User: The target is the putative damage-inducible protein DinB from Thermoactinomycetaceae: MDANARIRQKVWREVERLSDEEINRKPSPDRWSIAQILEHLYLTELTVARRMKKAADRTDKQISGEKPIRLLLDRSLRVKVPIPDLEPSDDFKTLDSLREKLCRSHRFFAGVLRDLTPDQLRRCSMRHPLFGTMSLEQWVEFVSLHEQRHLEQIRETRERLGLHREPDGDEAGE

The starting minibinder is: SSRREQIIRVLENMLKQFPGYPEIARNLEEAIEEVRNNSDPEFLEAVREMLEFGFSDDASDAQ

Structure prediction before any mutation:
């Protein structure tokens, strides 16, 4: 199982037992609900996959060195980007609808990767304004690290909302 | 365009938020220069999308 599939399973384990009402609770007016975080993961995976597909037609002889994408794991590095049409909406969302979206984006991402040769993964690239020019294989790692960042945000959000009391945590005697 | 100006303002604001990360700062400075010299709507849209998919989350509005 690849790293993106492993992290996606961890995301579902965190949210699969929550109700639709619970996933739409915001821990405060200026923080995302779990539903919004899931929508953001969908938008990221879909958009990156679309851009990777377009980038596969360009061969770039530029050598792609190591990039600072592991900084994504540092949740203290946070920036609000005021680009409203790319932010998750405040609309009520259901877990079933989010599951369907994330399954679709994950299948699309996997399909794009299946259609890329190893040479394309190493030699085709696209630019991230913060991380620089990355090969398509580095973009695969980027998606995994970005999702890991937001898995931790989901865990923080569950804790803030008091939703962390599943069977293997705090049970029974309460 | 107004979109180009919006993107430059976001990039300049981010540059102020990463003073201890010279590779990030260099990439942002290069991105600002590229956006200033390129009016292609597809390029500008790609930059806009990639800005959302990095350190963006539910942080407070600093702008």
């Amino acid at each position: 199982m690849d790293a993106n599939a492993r992290i996606r399973q961890k995301v579902w384990r965190e949210v699969e037992r929550l109700s639709d009402e619970e996933i739409n609770r915001k821990p405060s007016p200026d923080r995302w609900s779990i539903a919004q975080i899931l929508e953001h993961l969908y938008l990221t995976e879909l958009t990156v996959a679309r851009r990777m597909k377009k980038a596969a037609d360009r061969t770039d002889k530029q050598i792609s060195g190591e990039k600072p994408i592991r900084l994504l794991l540092d949740r203290s590095l946070r920036v609000k980007v005021p680009i409203p049409d790319l932010e998750p909406s405040d609309d009520f969302k259901t877990l079933d609808s989010l599951r369907e979206k994330l399954c679709r984006s994950h299948r699309f991402f996997a399909g794009v990767l299946r259609d890329l040769t190893p040479d394309q993964l190493r030699r085709c690239s696209m630019r991230h304004p913060l991380f620089g020019t990355m090969s398509l294989e580095q973009w695969v790692e980027f998606v995994s690290l970005h999702e890991q960042r937001h898995l931790e945000q989901i865990r923080e959000t569950r804790e803030r909302l008091g939703l962390h009391r599943e069977p293997d945590g705090d049970e029974a005697g309460e | 365009s107004s979109r180009r100006e919006q993107i430059i303002r976001v990039l300049e604001n981010m540059l102020k938020q990463f003073p201890g990360y010279p590779e990030i700062a260099r990439n942002l400075e290069e991105a600002i220069e590229e956006v200033r010299n390129n009016s292609d709507p597809e390029f500008l849209e790609a930059v806009r999308e990639m800005l959302e998919f990095g350190f963006s989350d539910d942080a407070s509005d600093a702008q």

Where does it sit?

Model: Its three helices and tail cover a site with a hydrophobic patch, including target Leu71, Leu77, Val79, Leu130 and Phe131, and charged residues such as target Arg51, Arg127 and Arg149. All structures and binding outcomes here are computed, not measured.

User: What does Phe55Val do?

Model: Predicted affinity is about the same. In this binder loop, valine loses the ring's contacts with target Leu71, Leu72 and Phe131, but keeps Leu77, Leu130 and the backbone hydrogen bond to Val79, which may suffice. Phe55 stays.

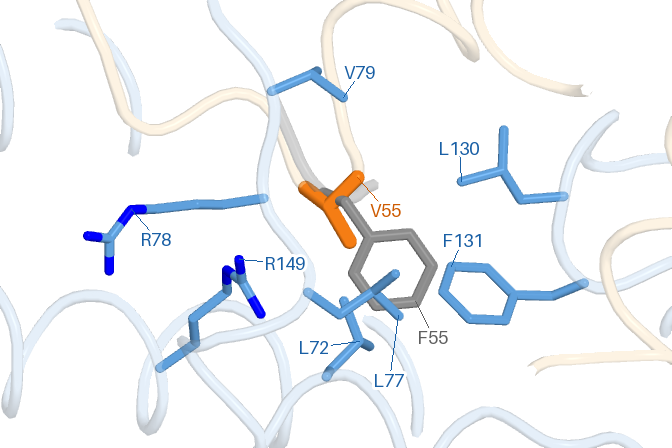
Phe55Val beside target Leu77, Val79 and Leu130, with the old side chain gray, the new one orange and target residues blue. Dashes in these pictures mark polar contacts in a single prediction; the text follows the consensus of the predictions, so the two can differ.

User: And Asp61Pro?

Model: Predicted binding hardly changes. The tail loses a salt bridge to target Lys80, apparently a dispensable one, and proline makes no steady contact. Asp61 is retained.

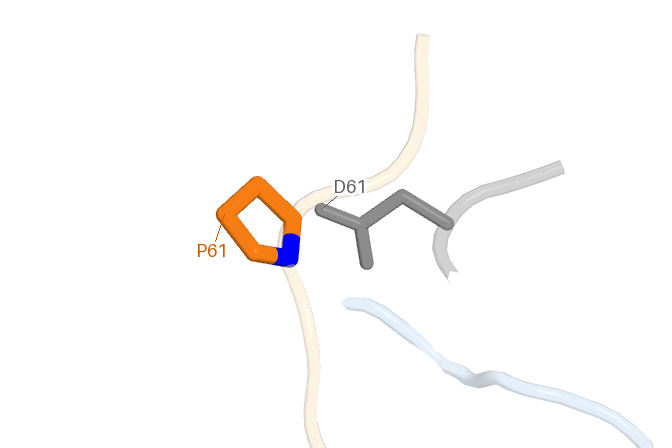
Asp61Pro, with the old binder overlaid on the new pose and no target residue near enough to draw.

User: What about Arg48Ile?

Model: Predicted affinity holds level, so Arg48 remains. Isoleucine in helix 3 still lies against target Ile83 and Leu86. The salt bridge to target Asp85 passes to binder Arg3, perhaps compensating.

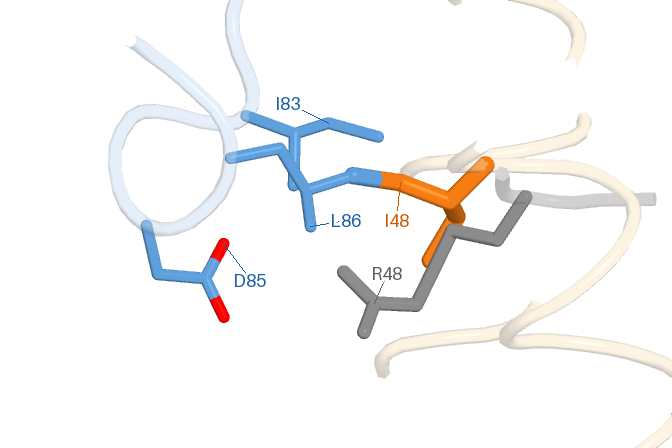
Arg48Ile with target Ile83, Asp85 and Leu86.

User: How does Glu23Ile + Glu42Tyr + Asp58His fare?

Model: This mutant is predicted to bind more weakly. Ile23 still touches target Pro68, but Tyr42 trades salt bridges with target Arg51 and Lys54 for a hydrogen bond and packing. His58 hydrogen-bonds to target Glu87 instead of Trp32 and Gln153. The lost charge pairs may matter, though no replacement is isolated.

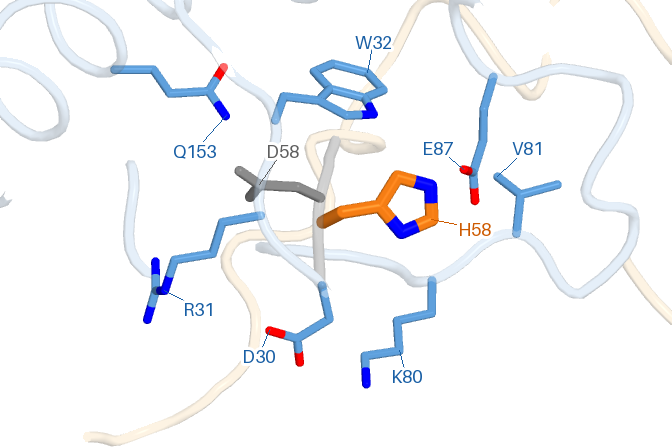
Asp58His near target Trp32, Glu87 and Gln153.

User: And Met50Phe + Ala59Asp + Ala62Phe?

Model: Predicted affinity increases, making this the best design so far. In helix 3, Phe50 keeps methionine's contacts with target His128, Pro129 and Trp139 and adds Arg51 and Met126, plausibly filling the space better. Asp59 leaves target Arg78 for a salt bridge with Lys26 and hydrogen bonds to Asp30 and Trp32, but sits near the acidic Glu87 and Asp90. Phe62 only grazes target Pro82. The credit can't be divided among them.

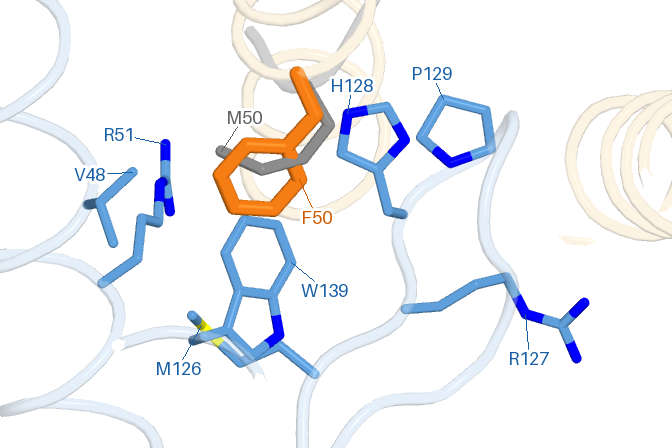
Met50Phe among target Arg51, Met126, His128, Pro129 and Trp139.

User: Building on that, what does Ser56Glu do?

Model: Predicted binding is essentially unchanged. This loop position leaves target Val81 and hydrogen-bonds to His40, His146 and His150. Burying a charge may cost what those bonds gain. Ser56 stays.

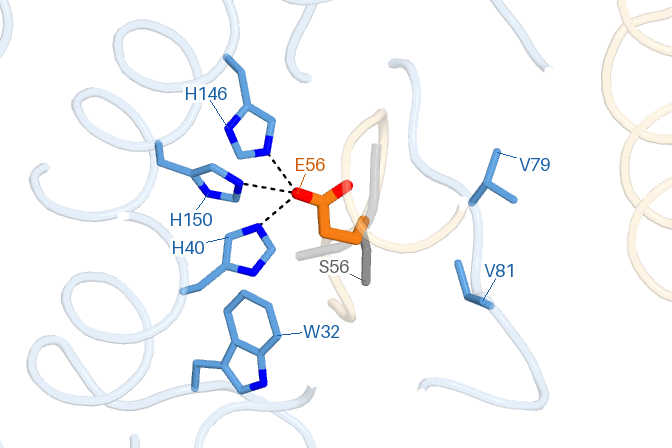
Ser56Glu with target Val81, His40, His146 and His150.

User: What about Phe55Pro + Asp57Phe + Phe62Ala?

Model: Predicted affinity decreases sharply, and the pose shifts. Phe57 takes over the hydrophobic patch from position 55, while Pro55 and Ala62 hardly reach the target. Asp57's salt bridges to target Arg75 and Arg149 disappear, so refilling the patch apparently can't make up for the rearrangement.

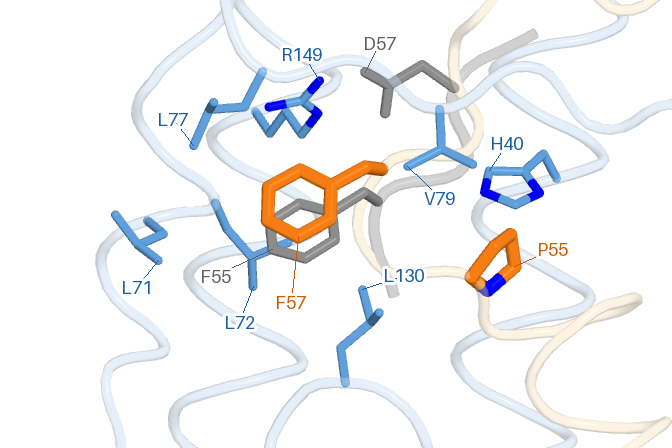
Phe55Pro + Asp57Phe near target Leu71, Leu77, Leu130 and Arg149, with the old binder overlaid on the new pose.

User: And Asp59Lys?

Model: The mutant is predicted to bind more tightly and becomes the best design so far. Lysine gives up the pairing with target Lys26, keeps the backbone hydrogen bond to Asp30 and forms a salt bridge with Glu87. Turning repulsion into attraction in this acidic corner probably explains the gain.

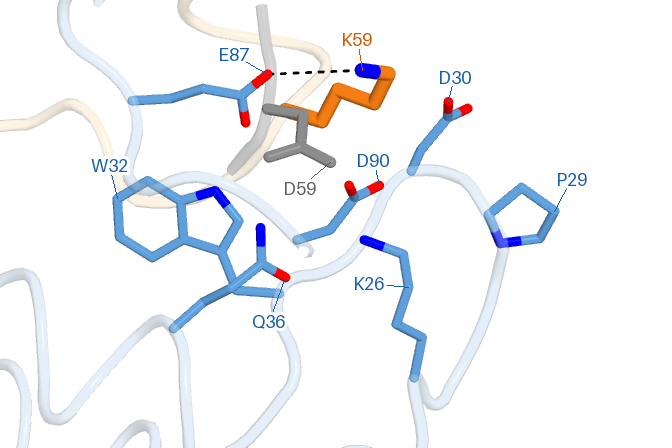
Asp59Lys with target Lys26, Asp30, Glu87 and Asp90.

User: With Lys59 in place, what does Ser60Ala do?

Model: Predicted affinity decreases. The tail's backbone hydrogen bond moves from target Lys80 to Glu87, and alanine rests against Lys80, Val81 and Pro82. Binder Val10 and Gln17 also lose contacts with that loop, so serine may help keep the two aligned.

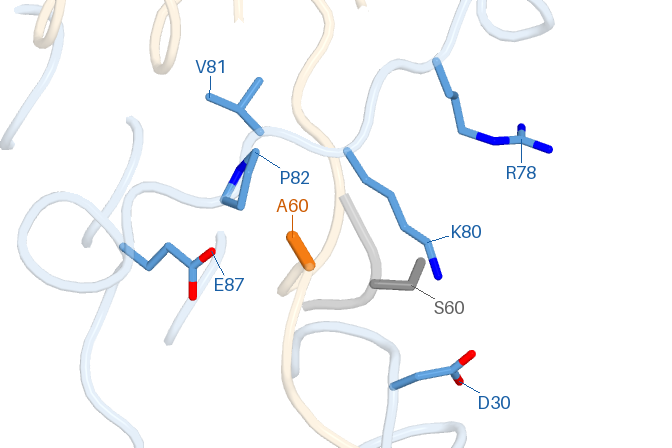
Ser60Ala beside target Lys80, Val81, Pro82 and Glu87.

User: How about Glu42Ile?

Model: It is predicted to bind more weakly. Glutamate in helix 3 pairs with target Arg51 and Lys54, whereas isoleucine merely brushes Arg51. With only this position changed, those salt bridges look valuable.

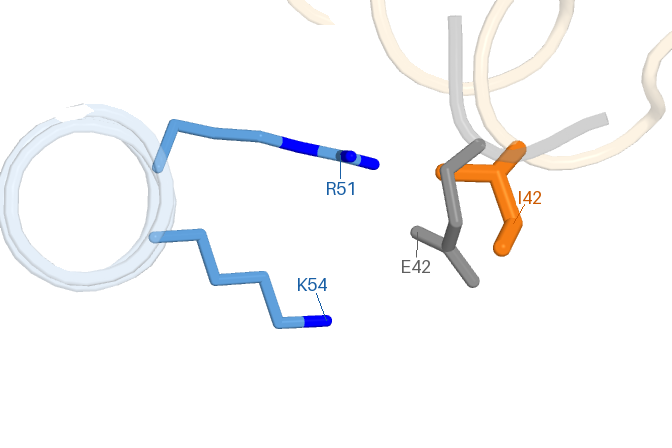
Glu42Ile facing target Arg51 and Lys54.

User: And Asp57Glu?

Model: Predicted affinity decreases despite the conserved charge. Glutamate keeps the salt bridges to target Arg75 and Arg149, but loses the one to Arg78 and the contact with His150. The shorter aspartate seems to fit this arginine cluster better.

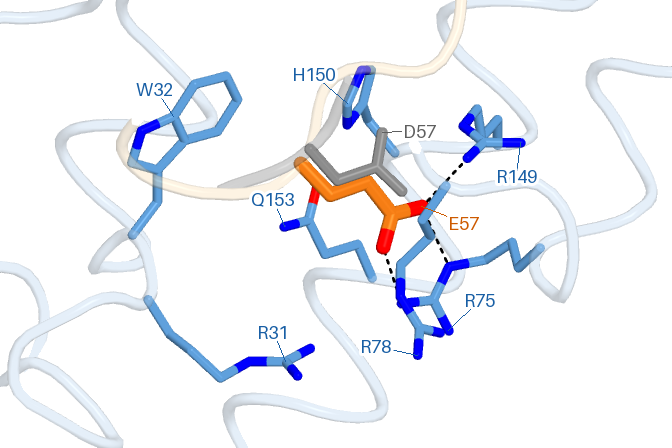
Asp57Glu among target Arg75, Arg78, Arg149 and His150.

User: What does Phe50Met + Glu52Ser + Gly54Leu do?

Model: It is predicted to bind much more weakly. Met50 retains the ring's contacts, Ser52 loses target His40, and Leu54 presses against target His128, Leu130 and Phe131. Replacing glycine could crowd or strain the loop, but the three effects aren't separated.

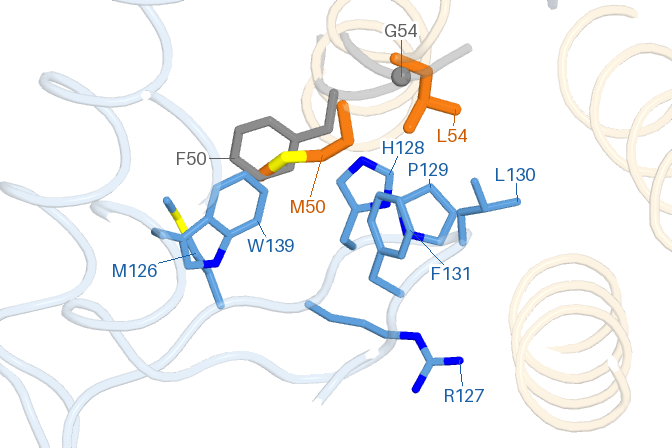
Phe50Met + Gly54Leu near target Met126, His128, Leu130, Phe131 and Trp139.

User: And Glu45Asp?

Model: Predicted affinity barely moves. Either acid at this helix 3 position only skims target Arg51, so little seems at stake. Glu45 is kept.

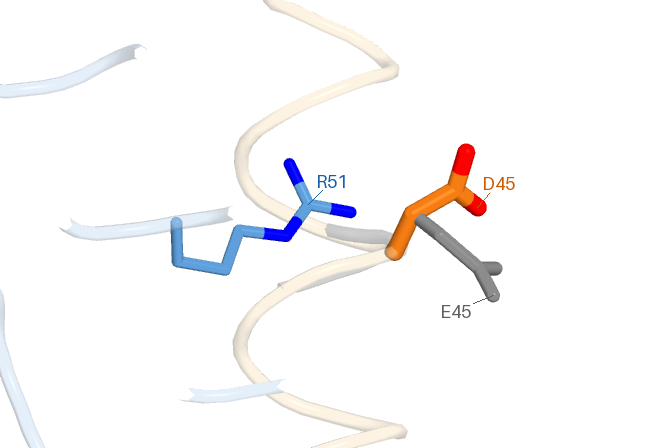
Glu45Asp near target Arg51.

User: What about Glu30Tyr + Glu34Val + Glu42Gln?

Model: Predicted affinity decreases steeply. Helix 2 loses both salt bridges to target Arg127: Tyr30 just leans on it, and Val34 has no lasting contact. Gln42 also forfeits the pairs with target Arg51 and Lys54. Removing acids from two basic patches at once is the likely cause.

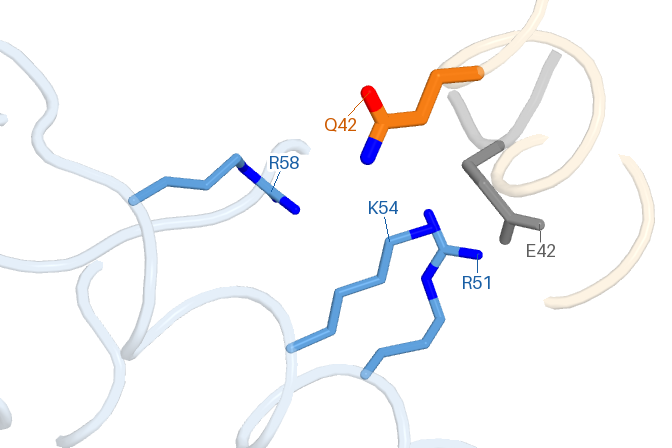
Glu42Gln with target Arg51, Lys54 and Arg58.

User: How does Tyr21Met + Glu23Arg + Asp57Tyr compare?

Model: This mutant is predicted to bind far more weakly. Met21 preserves contact with target Leu71 and Leu77, and Arg23 moves from target Pro68 to the Glu66 backbone. Tyr57 abandons the arginine cluster for target Val81 and Glu87, while binder Phe55 and Ser56 lose their hydrogen bonds to Val79. Given Asp57Glu, position 57 is the leading suspect.

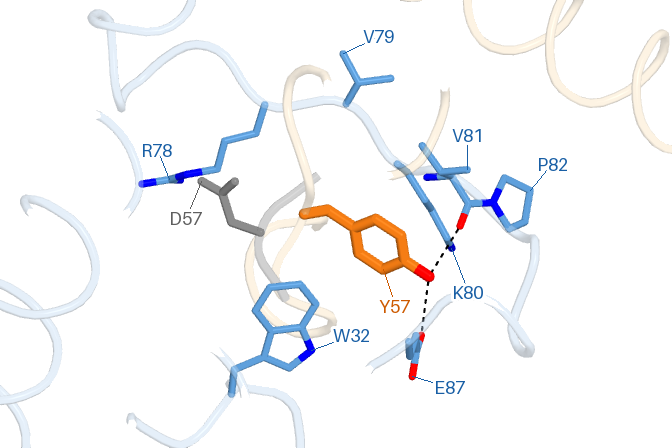
Asp57Tyr near target Arg78, Val79, Val81 and Glu87.

User: And Ile24Val + Glu42Gln + Gln63Arg?

Model: Predicted affinity decreases. The smaller Val24 in helix 2 keeps target Leu130 but loses Pro68, Leu71 and Phe131. Gln42 offers target Arg51 a hydrogen bond in place of the salt bridges, and position 63 has little contact either way. Both lost packing and lost charge could contribute.

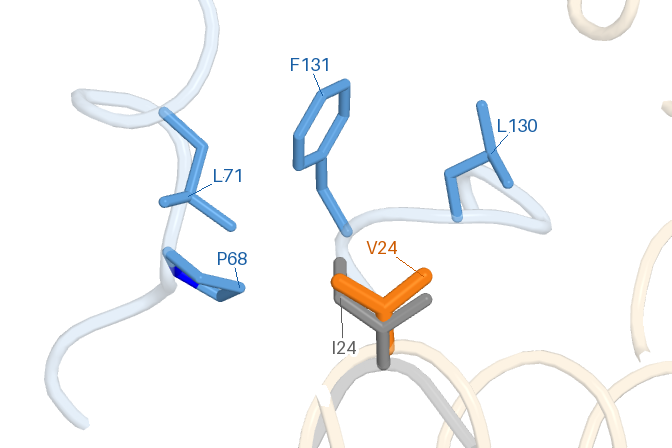
Ile24Val with target Pro68, Leu71, Leu130 and Phe131.

User: What does Phe18His + Glu23Arg + Phe55Ser do?

Model: It is predicted to bind much more weakly, and no reliable pose emerges, so its contacts are unknown. Both original rings cover target Val79 and Leu130, and Glu23 touches Pro68. Making both ring positions polar plausibly undermines the hydrophobic interface.

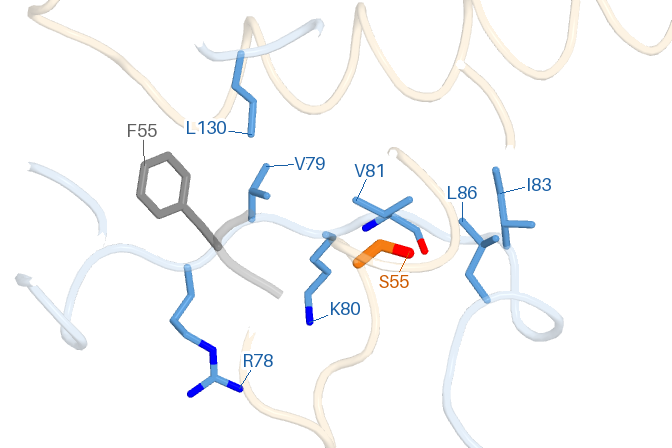
Phe55Ser near target Val79, Val81 and Leu130, with the mutant overlaid on the earlier design's pose.

User: How about Leu11Asn + Glu23Leu + Glu52His?

Model: Predicted affinity decreases greatly. Asn11 in helix 1 largely loses target Pro129, while Leu23 keeps Pro68. His52 holds target His40 and Leu86 and adds Glu87, against which binder Lys59 no longer packs. These changes don't clearly explain so large a drop; a polar residue at 11 might also destabilize the binder.

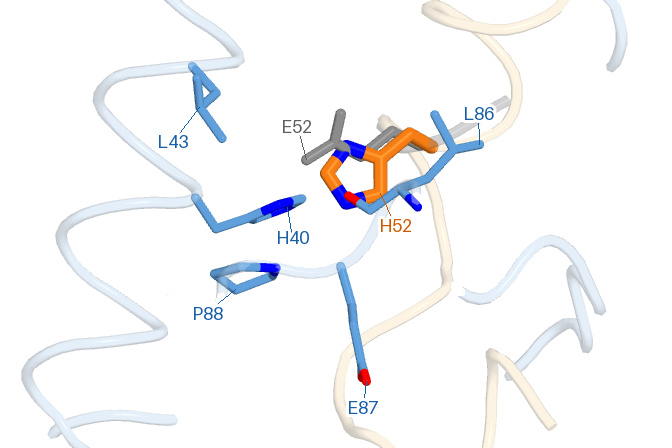
Glu52His beside target His40, Leu86 and Glu87.

User: And Ser60Glu?

Model: The mutant is predicted to bind more weakly. It loses the backbone hydrogen bond to target Lys80, as Ser60Ala does, and places a negative charge near target Asp30, probably adding repulsion.

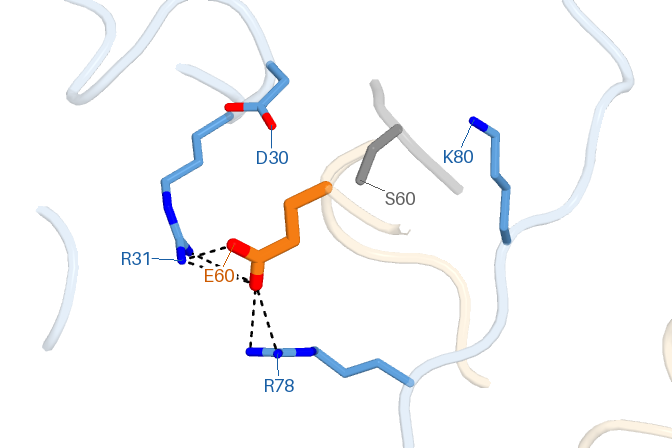
Ser60Glu near target Asp30 and Lys80.

User: Which design is best overall?

Model: The one carrying Met50Phe + Ala59Lys + Ala62Phe relative to the start. It is predicted to bind far more tightly than the starting design, with a confidently modelled interface in which Phe62 now nestles against target Trp32, Val81, Leu86 and Glu87.

Its sequence is: SSRREQIIRVLENMLKQFPGYPEIARNLEEAIEEVRNNSDPEFLEAVREFLEFGFSDDKSDFQ

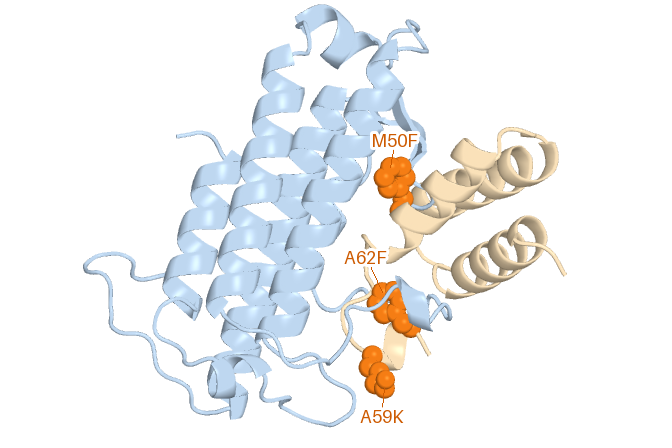
The final complex, with the target pale blue, the binder pale orange and side chains that differ from the start as orange spheres.

User: So what does this target want from a binder?

Model: The predictions favor hydrophobic side chains at binder positions 18, 24 and 55, covering the patch around target Leu71, Val79 and Leu130, though valine can serve at 55. Binder Phe53 lies against target His40, Leu43 and Thr44, but is never varied. Phenylalanines at 50 and 62 accompany a gain without being tested alone.

Around that core, they favor matched charges: binder Glu42 for target Arg51 and Lys54, the short Asp57 for Arg75, Arg78 and Arg149, and Lys59 for Glu87. Binder Glu30 and Glu34 probably help at target Arg127. Serine is preferred at binder position 60, while 45, 48, 56 and 61 tolerate the replacements tried.

The predictions argue against neutralizing Glu42, lengthening Asp57 or putting an acid at 59 or 60. Less certainly, since the evidence comes from combined replacements, they disfavor polar residues at 11, 18 and 55 and bulk at Gly54.